A site made mostly of β-strands poses a mixed chemical problem. A binder must cover exposed nonpolar side chains while accommodating the hydroxyls, charges and backbone groups that lie between them. Such a site occurs on the target here, a DUF732 domain-containing protein from Amycolatopsis, where valine, isoleucine and methionine sit beside threonine, serine, lysine and arginine. The binder is a nanobody. All structures and outcomes are computed, with each verdict resting on the scoring of a predicted interface rather than on an experiment.

Target sequence: MNRTIARATGAAVVLAGLMTLAPSVASAEETRAFLGTTVEKTSASAKRTALQQAYDHASAYGYTQDQCVIIHLYSVKISFVMYRGEAGIHCTK

Starting nanobody: DVQLVESGGGSVQAGGSLRLSCAASGKTYGLFVMGWFRQAPGKEREGVAAGVVSNGATYYADSVKGRFTVSLDNAENTVYLQMNSLKPEDTALYYCAAHDPRKPVNSEGTNMHYWGQGTQVTVSS

Computed backbone of the complex, before any changes:
């Protein structure tokens, strides 16, 4: 079974006859970290695409960009025409 | 750690072809880029071609575009360089190299963390 999913957060519940389910009424903030890593021909493009990848990962978990703050965003020159972009974001809802 | 071993170098006449291979062994899981560099006598080492392990995207120096093709075999941890229409100016010691994103950033030039010993390519007129 999904023990890690057993943490139900942020749901108001009025139970009528149920079973195993939903938890207390109060919403709890949930903060998660998401990362992006890309390779592009320029430093600027590598950073931009890494950040977008991090936001796309967060969106899959129900976070919007305005719920997220950038923790790091940089690029590393790998060699000649290649830059690795790195982005990390923390999102709270 | 990671060991890179090149093979396939040799002598060929201009217009000919060679295929280089580079086998990676050791803790190869997580390598992000593998590629080829070359150094001719009296010149600085320069990038030739490279591939991104995760998605197969490839990058080439302008001087080799259209003549050289890099390819990756992830199942064998091997990168290849097919060199066609070779010219005397392609004569160099060719090195395989790999970028490991888990390693600290190198402040001197490129961030290729593992290097082979090189294989000689000689192209005669």
């Amino acid at each position: 079974m999904n023990r890690t999913i057993a943490r139900a957060t942020g749901a108001a519940v009025v139970l009528a006859g149920l079973m195993t389910l939903a938890p207390s009424v109060a919403s709890a903030e949930e903060t998660r970290a998401f990362l992006g890593t890309t390779v592009e021909k320029t430093s600027a493009s590598a950073k931009r695409t890494a950040l977008q990848q991090a936001y796309d990962h967060a969106s899959a978990y129900g976070y919007t960009q305005d719920q997220c703050v950038i923790i790091h965003l940089y690029s590393v020159k790998i060699s000649f025409v290649m830059y690795r972009g790195e982005a990390g974001i923390h999102c709270t809802k | 750690d990671v060991q890179l071993v090149e093979s396939g170098g040799g002598s060929v006449q201009a217009g000919g072809s060679l295929r280089l291979s580079c086998a990676a062994s050791g803790k190869t899981y997580g390598l992000f880029v593998m590629g080829w560099f070359r150094q001719a006598p009296g010149k600085e080492r320069e990038g030739v071609a490279a591939g991104v392990v995760s998605n197969g995207a490839t990058y080439y120096a302008d001087s080799v575009k259209g003549r050289f093709t890099v390819s990756l075999d992830n199942a064998e941890n091997t990168v290849y360089l097919q060199m066609n229409s070779l010219k005397p100016e392609d004569t160099a010691l060719y090195y395989c190299a790999a970028h490991d994103p888990r390693k600290p950033v190198n402040s001197e030039g490129t961030n290729m963390h593992y290097w082979g010993q090189g294989t000689q390519v000689t192209v005669s007129s």

On the target, the strands contribute Thr37 to Glu40, Val76 to Ser79, Met82 and Arg84, while Lys41, Phe80 and Val81 lie in loops. The nanobody meets them with all three of its binding loops (CDR1, CDR2 and CDR3) and part of its framework. Numbering is sequential along each chain and follows no antibody scheme. Every mutation is made in the nanobody, and each design is built on and compared with the baseline, the best design so far.

## Design 1: positions 59 and 99

With p.Tyr59His + p.His99Tyr, predicted affinity is lower. In the baseline, Tyr59 of CDR2 rests against target Val39, Lys41, Val81 and Met82, while His99 of CDR3 contacts target Ile78 and hydrogen-bonds to Arg84. The exchange puts a smaller, more polar ring at the first position and a larger ring at the second. No reliable complex is predicted, and the two effects cannot be separated.

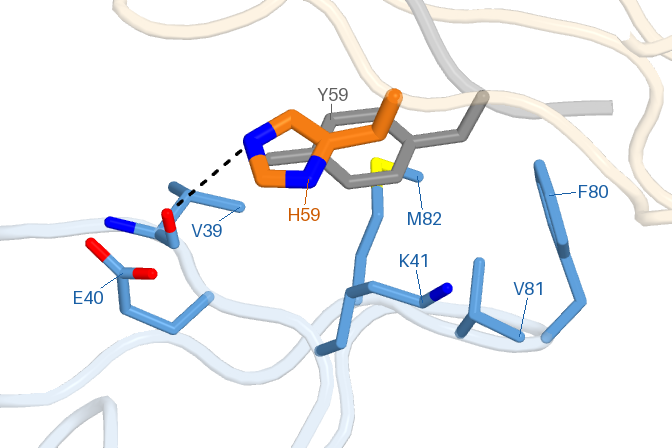
Close-up of p.Tyr59His, with the old side chain in gray, the new one in orange, and target residues including Val39, Lys41, Val81 and Met82 in blue. The close-ups each come from a single predicted structure, whose polar contacts are dashed; a bond that most other predictions lack is treated as absent in the text.

## Design 2: position 111

The mutation p.Asn111Gly leaves predicted affinity about the same. Asn111 of CDR3 touches target Val76, hydrogen-bonds to the backbone of Lys77 and pairs its own backbone with that of Ile78. Glycine only grazes the latter two, and binder Phe37 and Thr110 lose contact with target Ser79. The contacts do not explain why these losses cost so little. The baseline is unchanged.

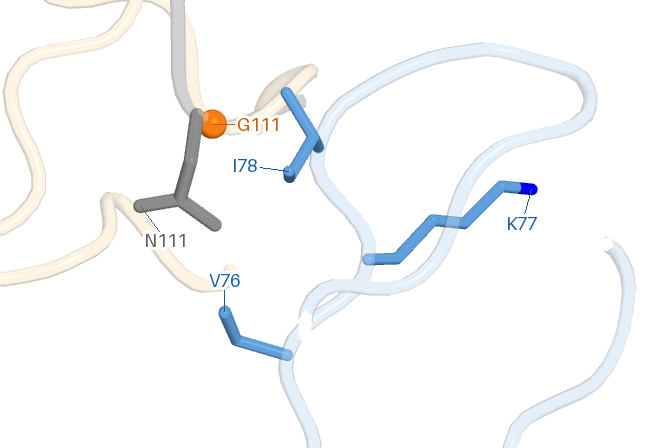
The site of p.Asn111Gly, with target Val76, Lys77 and Ile78.

## Design 3: position 59

On its own, p.Tyr59Lys is computed to be unfavorable. An aromatic ring lying on target Val39, Val81 and Met82 gives way to a flexible, positively charged chain. The variant cannot be placed with confidence, but poorer coverage of this nonpolar patch and repulsion from target Lys41 are both plausible causes.

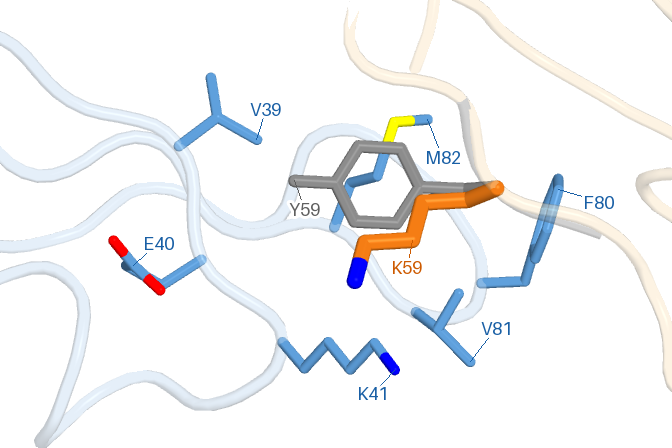
The p.Tyr59Lys variant laid onto the earlier pose, near target Val39, Lys41, Val81 and Met82.

## Design 4: position 110

By the score, p.Thr110Val is comparable to the baseline and is not retained. Valine replaces the hydroxyl of this CDR3 threonine with a methyl group and still lies against target Ser79, while binder Met112 gains a contact with target Ile78. The hydroxyl therefore appears dispensable.

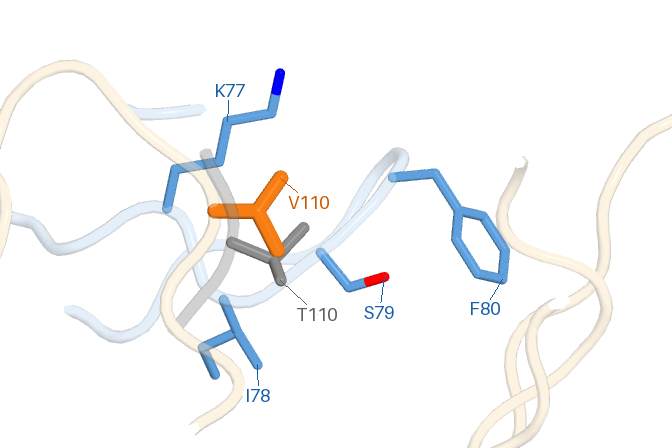
The mutation p.Thr110Val beside target Lys77, Ile78, Ser79 and Phe80.

## Design 5: position 111

Introducing p.Asn111Trp is expected to reduce affinity. Asparagine sits close enough to the target strand to bond with the backbone of Lys77 and Ile78. A bulky indole may prevent so close an approach, although the prediction offers no dependable arrangement in which to check this.

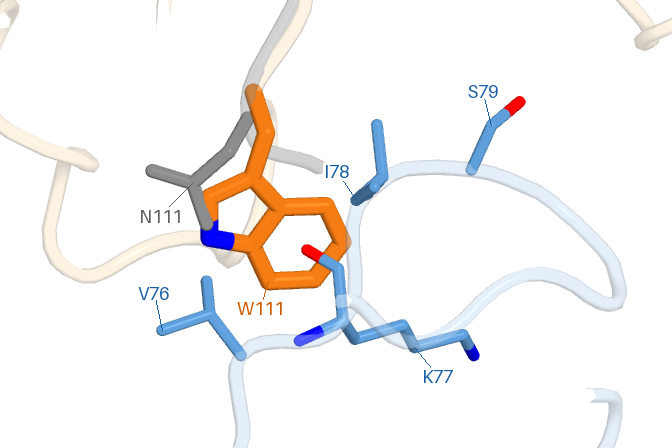
A view of p.Asn111Trp with target Val76 through Ser79.

## Design 6: position 111

The design carrying p.Asn111Val is inferior by the score, and its binding geometry is uncertain. Valine is much smaller than tryptophan, so bulk alone is an incomplete explanation. Since glycine is tolerated, a reasonable inference is that a branched, nonpolar side chain fits poorly beside the polar backbone of target Lys77 and Ile78, where asparagine forms hydrogen bonds.

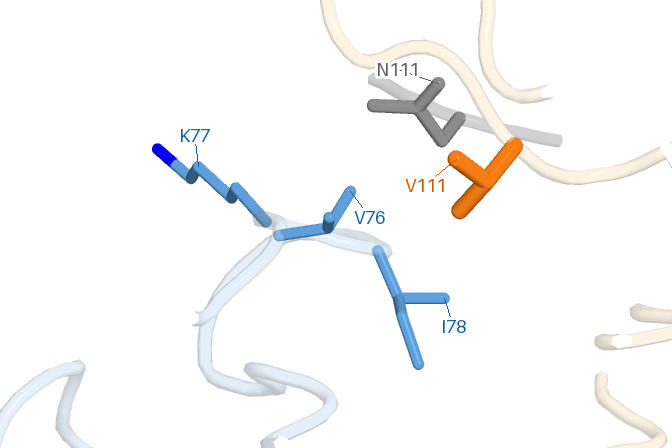
Target Val76, Lys77 and Ile78 around p.Asn111Val.

## Design 7: position 99

After p.His99Ala, predicted affinity is lower. Alanine removes the imidazole, a ring able both to lie against target Ile78 and, when uncharged, to accept a hydrogen bond from target Arg84. The loss of this dual capacity probably accounts for the result, though the variant's own contacts remain unresolved.

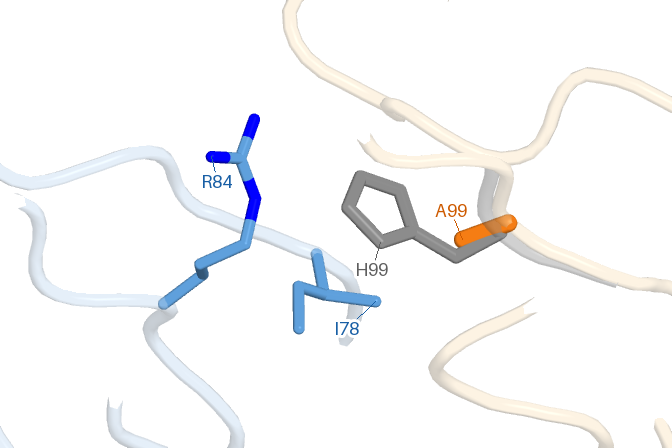
The p.His99Ala variant superimposed on the earlier pose, with target Ile78 and Arg84.

## Design 8: positions 32 and 59

The pair p.Phe32Tyr + p.Tyr59Arg is computed to be unfavorable. Phe32 of CDR1 normally lies against target Thr37, Val39 and Arg84, and tyrosine adds a hydroxyl to that ring. Arginine at binder position 59, like lysine earlier, would bring a positive charge to the nonpolar patch beside target Lys41. No trustworthy complex emerges, and this design alone cannot assign the loss to either mutation.

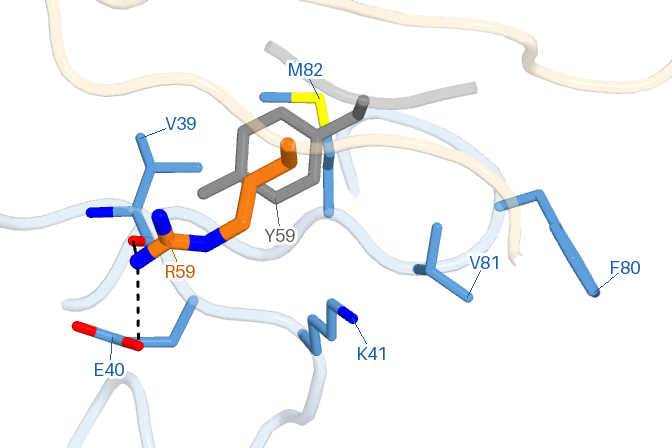
Detail of p.Tyr59Arg with target Val39, Glu40, Lys41 and Met82.

## Design 9: position 32

Taken alone, p.Phe32Tyr is computed to be neutral and is not carried forward. Tyrosine preserves the contacts with target Thr37, Val39 and Arg84 and adds a hydrogen bond to the backbone of Thr37. That bond may only repay the cost of taking the hydroxyl out of water. The result also points to binder Arg59 as the likelier liability in the preceding pair.

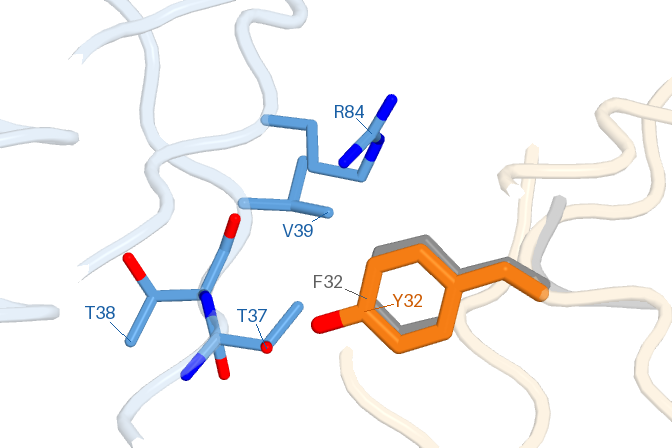
The site of p.Phe32Tyr, with target Thr37, Thr38, Val39 and Arg84.

## Design 10: position 101

Predicted affinity is essentially unchanged by p.Pro101Arg. Pro101 of CDR3 rests on target Arg84, whereas arginine makes only glancing contact with that residue and with Thr37. Binder Asn111 also loses its contact with target Val76. The proline's packing seems not to be essential, but the longer side chain finds no firm partner, and the baseline keeps proline.

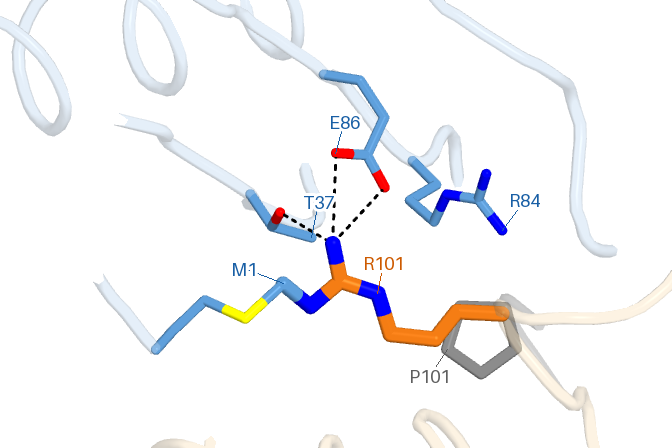
A view of p.Pro101Arg with target Thr37, Arg84 and Glu86.

## Design 11: position 99

The mutation p.His99Val is expected to reduce affinity. Valine could in principle offer nonpolar surface to target Ile78, but its side chain cannot reproduce the hydrogen bond to Arg84. The variant has no well-defined placement. Together with the alanine result, this suggests that a small hydrocarbon group cannot stand in for the shape and polarity of histidine.

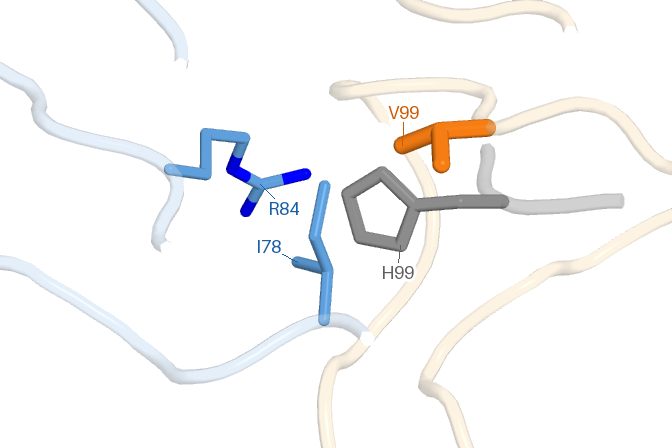
Target Ile78 and Arg84 beside p.His99Val.

## Design 12: position 110

With p.Thr110Leu, the design is level with the baseline by the score, so threonine stays. Leucine behaves as valine does: contact with target Ser79 persists, and binder Met112 reaches target Ile78. There appears to be room for a larger residue here, but no reward for extra hydrocarbon next to a serine.

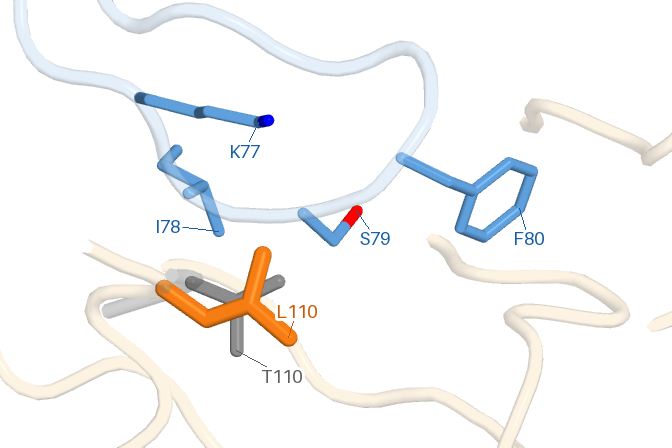
The mutation p.Thr110Leu, with the old binder laid onto the new pose beside target Lys77 through Phe80.

## Design 13: positions 32 and 111

For p.Phe32Trp + p.Asn111Lys, predicted affinity is lower. One mutation enlarges the ring facing target Thr37, Val39 and Arg84. The other replaces the asparagine bonded to the backbone of target Lys77 with a long, positively charged residue. Either crowding or charge repulsion could contribute, but the complex is too uncertain to interpret and neither mutation is isolated.

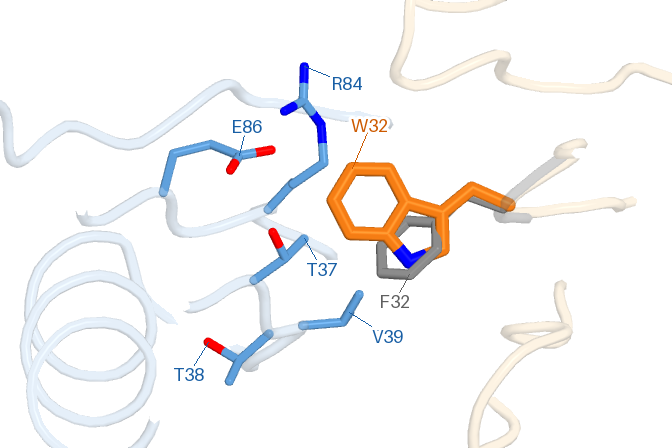
Detail of p.Phe32Trp, with the variant laid onto the earlier pose near target Thr37, Val39 and Arg84.

## Design 14: position 110

The mutation p.Thr110Asn is computed to be favorable, and this design becomes the baseline. Where threonine rests against target Ser79, asparagine only brushes Ser79 and Ile78. Nearby, binder Asn111 gains packing against target Ile78, while binder Val33 loses it. An amide may suit the serine's surroundings better than valine or leucine does, but these small shifts do not clearly explain the gain.

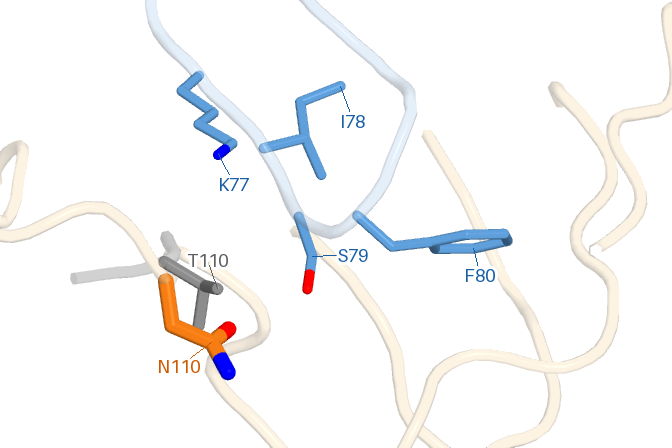
The site of p.Thr110Asn, with target Lys77, Ile78, Ser79 and Phe80.

## Design 15: positions 110 and 111

Against the new baseline, p.Asn110Asp + p.Asn111Gly is inferior by the score. Binder Asp110 forms a backbone-to-backbone hydrogen bond with target Ser79, but Gly111 gives up the bonds to target Lys77 and Ile78 and scarcely reaches the latter. Binder Phe37 and Met112 also part from target Ser79. A looser hold on this strand may explain the loss. Because glycine alone is neutral in the starting nanobody, its effect may depend on its neighbor.

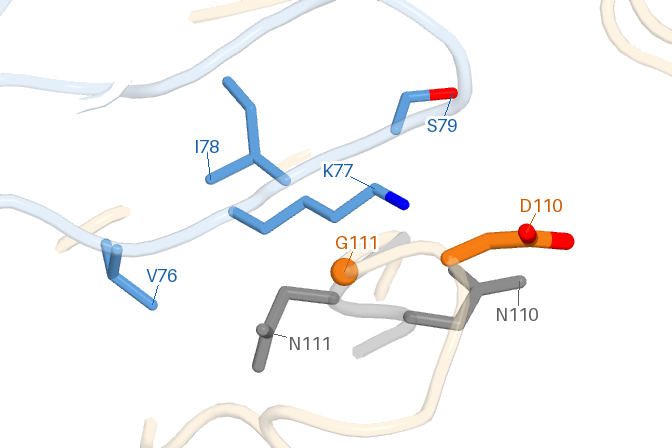
The pair p.Asn110Asp + p.Asn111Gly with target Val76 through Ser79.

## Design 16: position 99

When p.His99Val is made in the baseline carrying Asn110, predicted affinity is far lower. Histidine in this baseline still contacts target Ile78 and hydrogen-bonds to Arg84, and the valine variant again yields no credible binding mode. The gain at binder position 110 apparently does nothing to relieve the dependence on histidine.

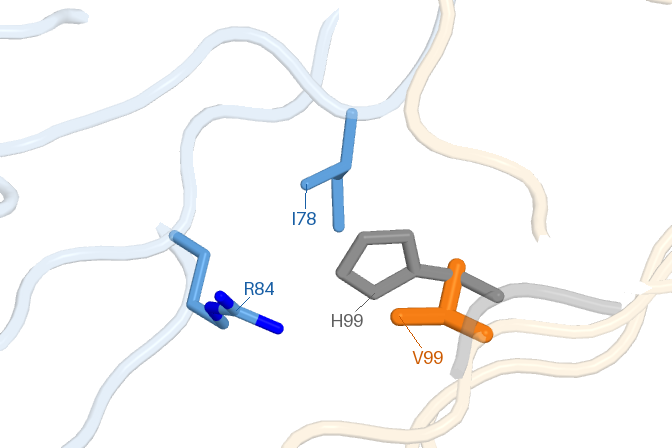
Close-up of p.His99Val with target Ile78 and Arg84.

## Design 17: position 59

Introducing p.Tyr59Phe is expected to enhance affinity, and it joins Asn110 in the baseline. Before the mutation, the tyrosine in this background hydrogen-bonds to the backbone of target Val39. Phenylalanine forfeits that bond, keeps the contacts with target Val39, Lys41, Val81 and Met82, and adds one with Glu40. The patch seems to favor a nonpolar ring, a reading consistent with the poorer designs containing histidine, lysine or arginine here.

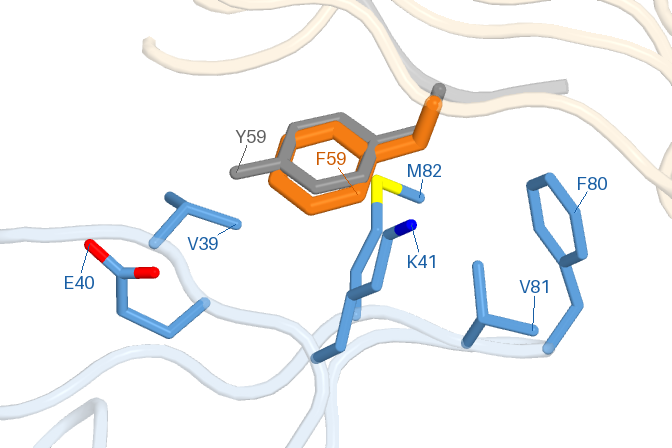
A view of p.Tyr59Phe with target Val39, Glu40, Lys41, Val81 and Met82.

## Design 18: positions 32 and 110

With p.Phe32Gln + p.Asn110Asp, predicted affinity is higher, and both mutations are kept. Binder Gln32 hydrogen-bonds to target Thr37, which phenylalanine simply lies against, and maintains contact with Val39 and Arg84. Binder Asn110 hydrogen-bonds to target Ser79 in the preceding baseline, and aspartate preserves that bond. Binder Val33 also gains a contact with target Val39. The flexible amide may suit this partly polar surface, and a negative charge may complement the site's basic residues, but neither mutation can be credited separately.

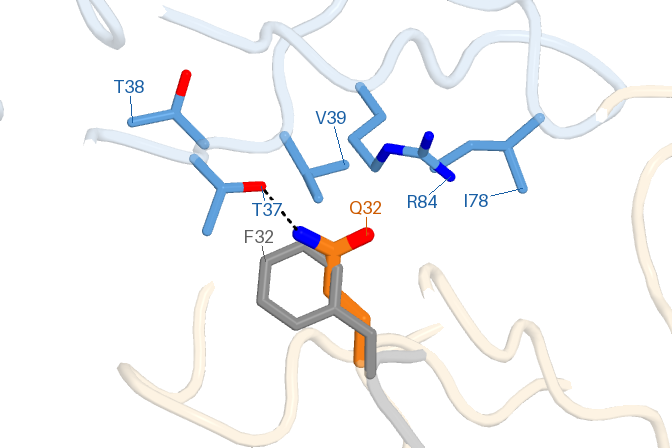
The site of p.Phe32Gln, with target Thr37, Val39, Ile78 and Arg84.

## The resulting interface

The best design overall carries p.Phe32Gln + p.Tyr59Phe + p.Thr110Asp relative to the starting nanobody. It is far superior to the start by the score, although its interface is predicted with only moderate confidence.

Final nanobody: DVQLVESGGGSVQAGGSLRLSCAASGKTYGLQVMGWFRQAPGKEREGVAAGVVSNGATFYADSVKGRFTVSLDNAENTVYLQMNSLKPEDTALYYCAAHDPRKPVNSEGDNMHYWGQGTQVTVSS

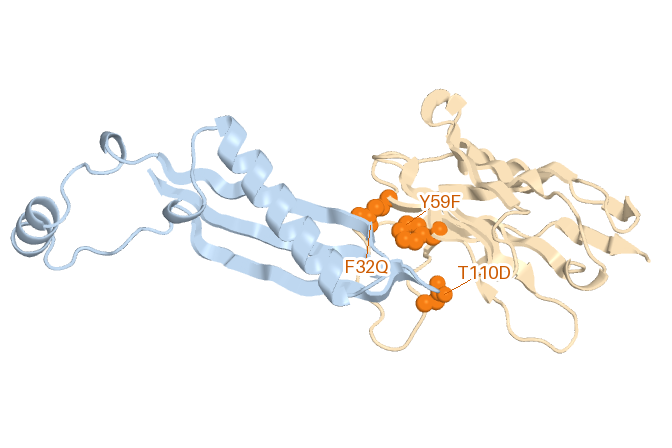
The whole final complex, with the target in pale blue, the binder in pale orange and the side chains that differ from the start as orange spheres.

The predictions favor a binder that covers the target's nonpolar patch and offers compact polar partners around it. At binder position 59, phenylalanine is the preferred cover for target Val39, Val81 and Met82, with binder Val33, Ala50 and Val52 packing on the same patch. Position 99 calls for histidine, which spans target Ile78 and Arg84. At position 111, asparagine supplies hydrogen bonds to the backbone of target Lys77 and Ile78, and no replacement tried improves on it.

Binder positions 32 and 110 allow more variety. Asparagine at 110 is favored beside target Ser79, as is aspartate when accompanied by glutamine at 32, which bonds to target Thr37. Extra hydrocarbon at 110 or an added hydroxyl at 32 brings no computed benefit. The predictions argue against a positive charge at 59, small aliphatic residues at 99, bulky or branched nonpolar residues at 111, and glycine at 111 combined with aspartate at 110.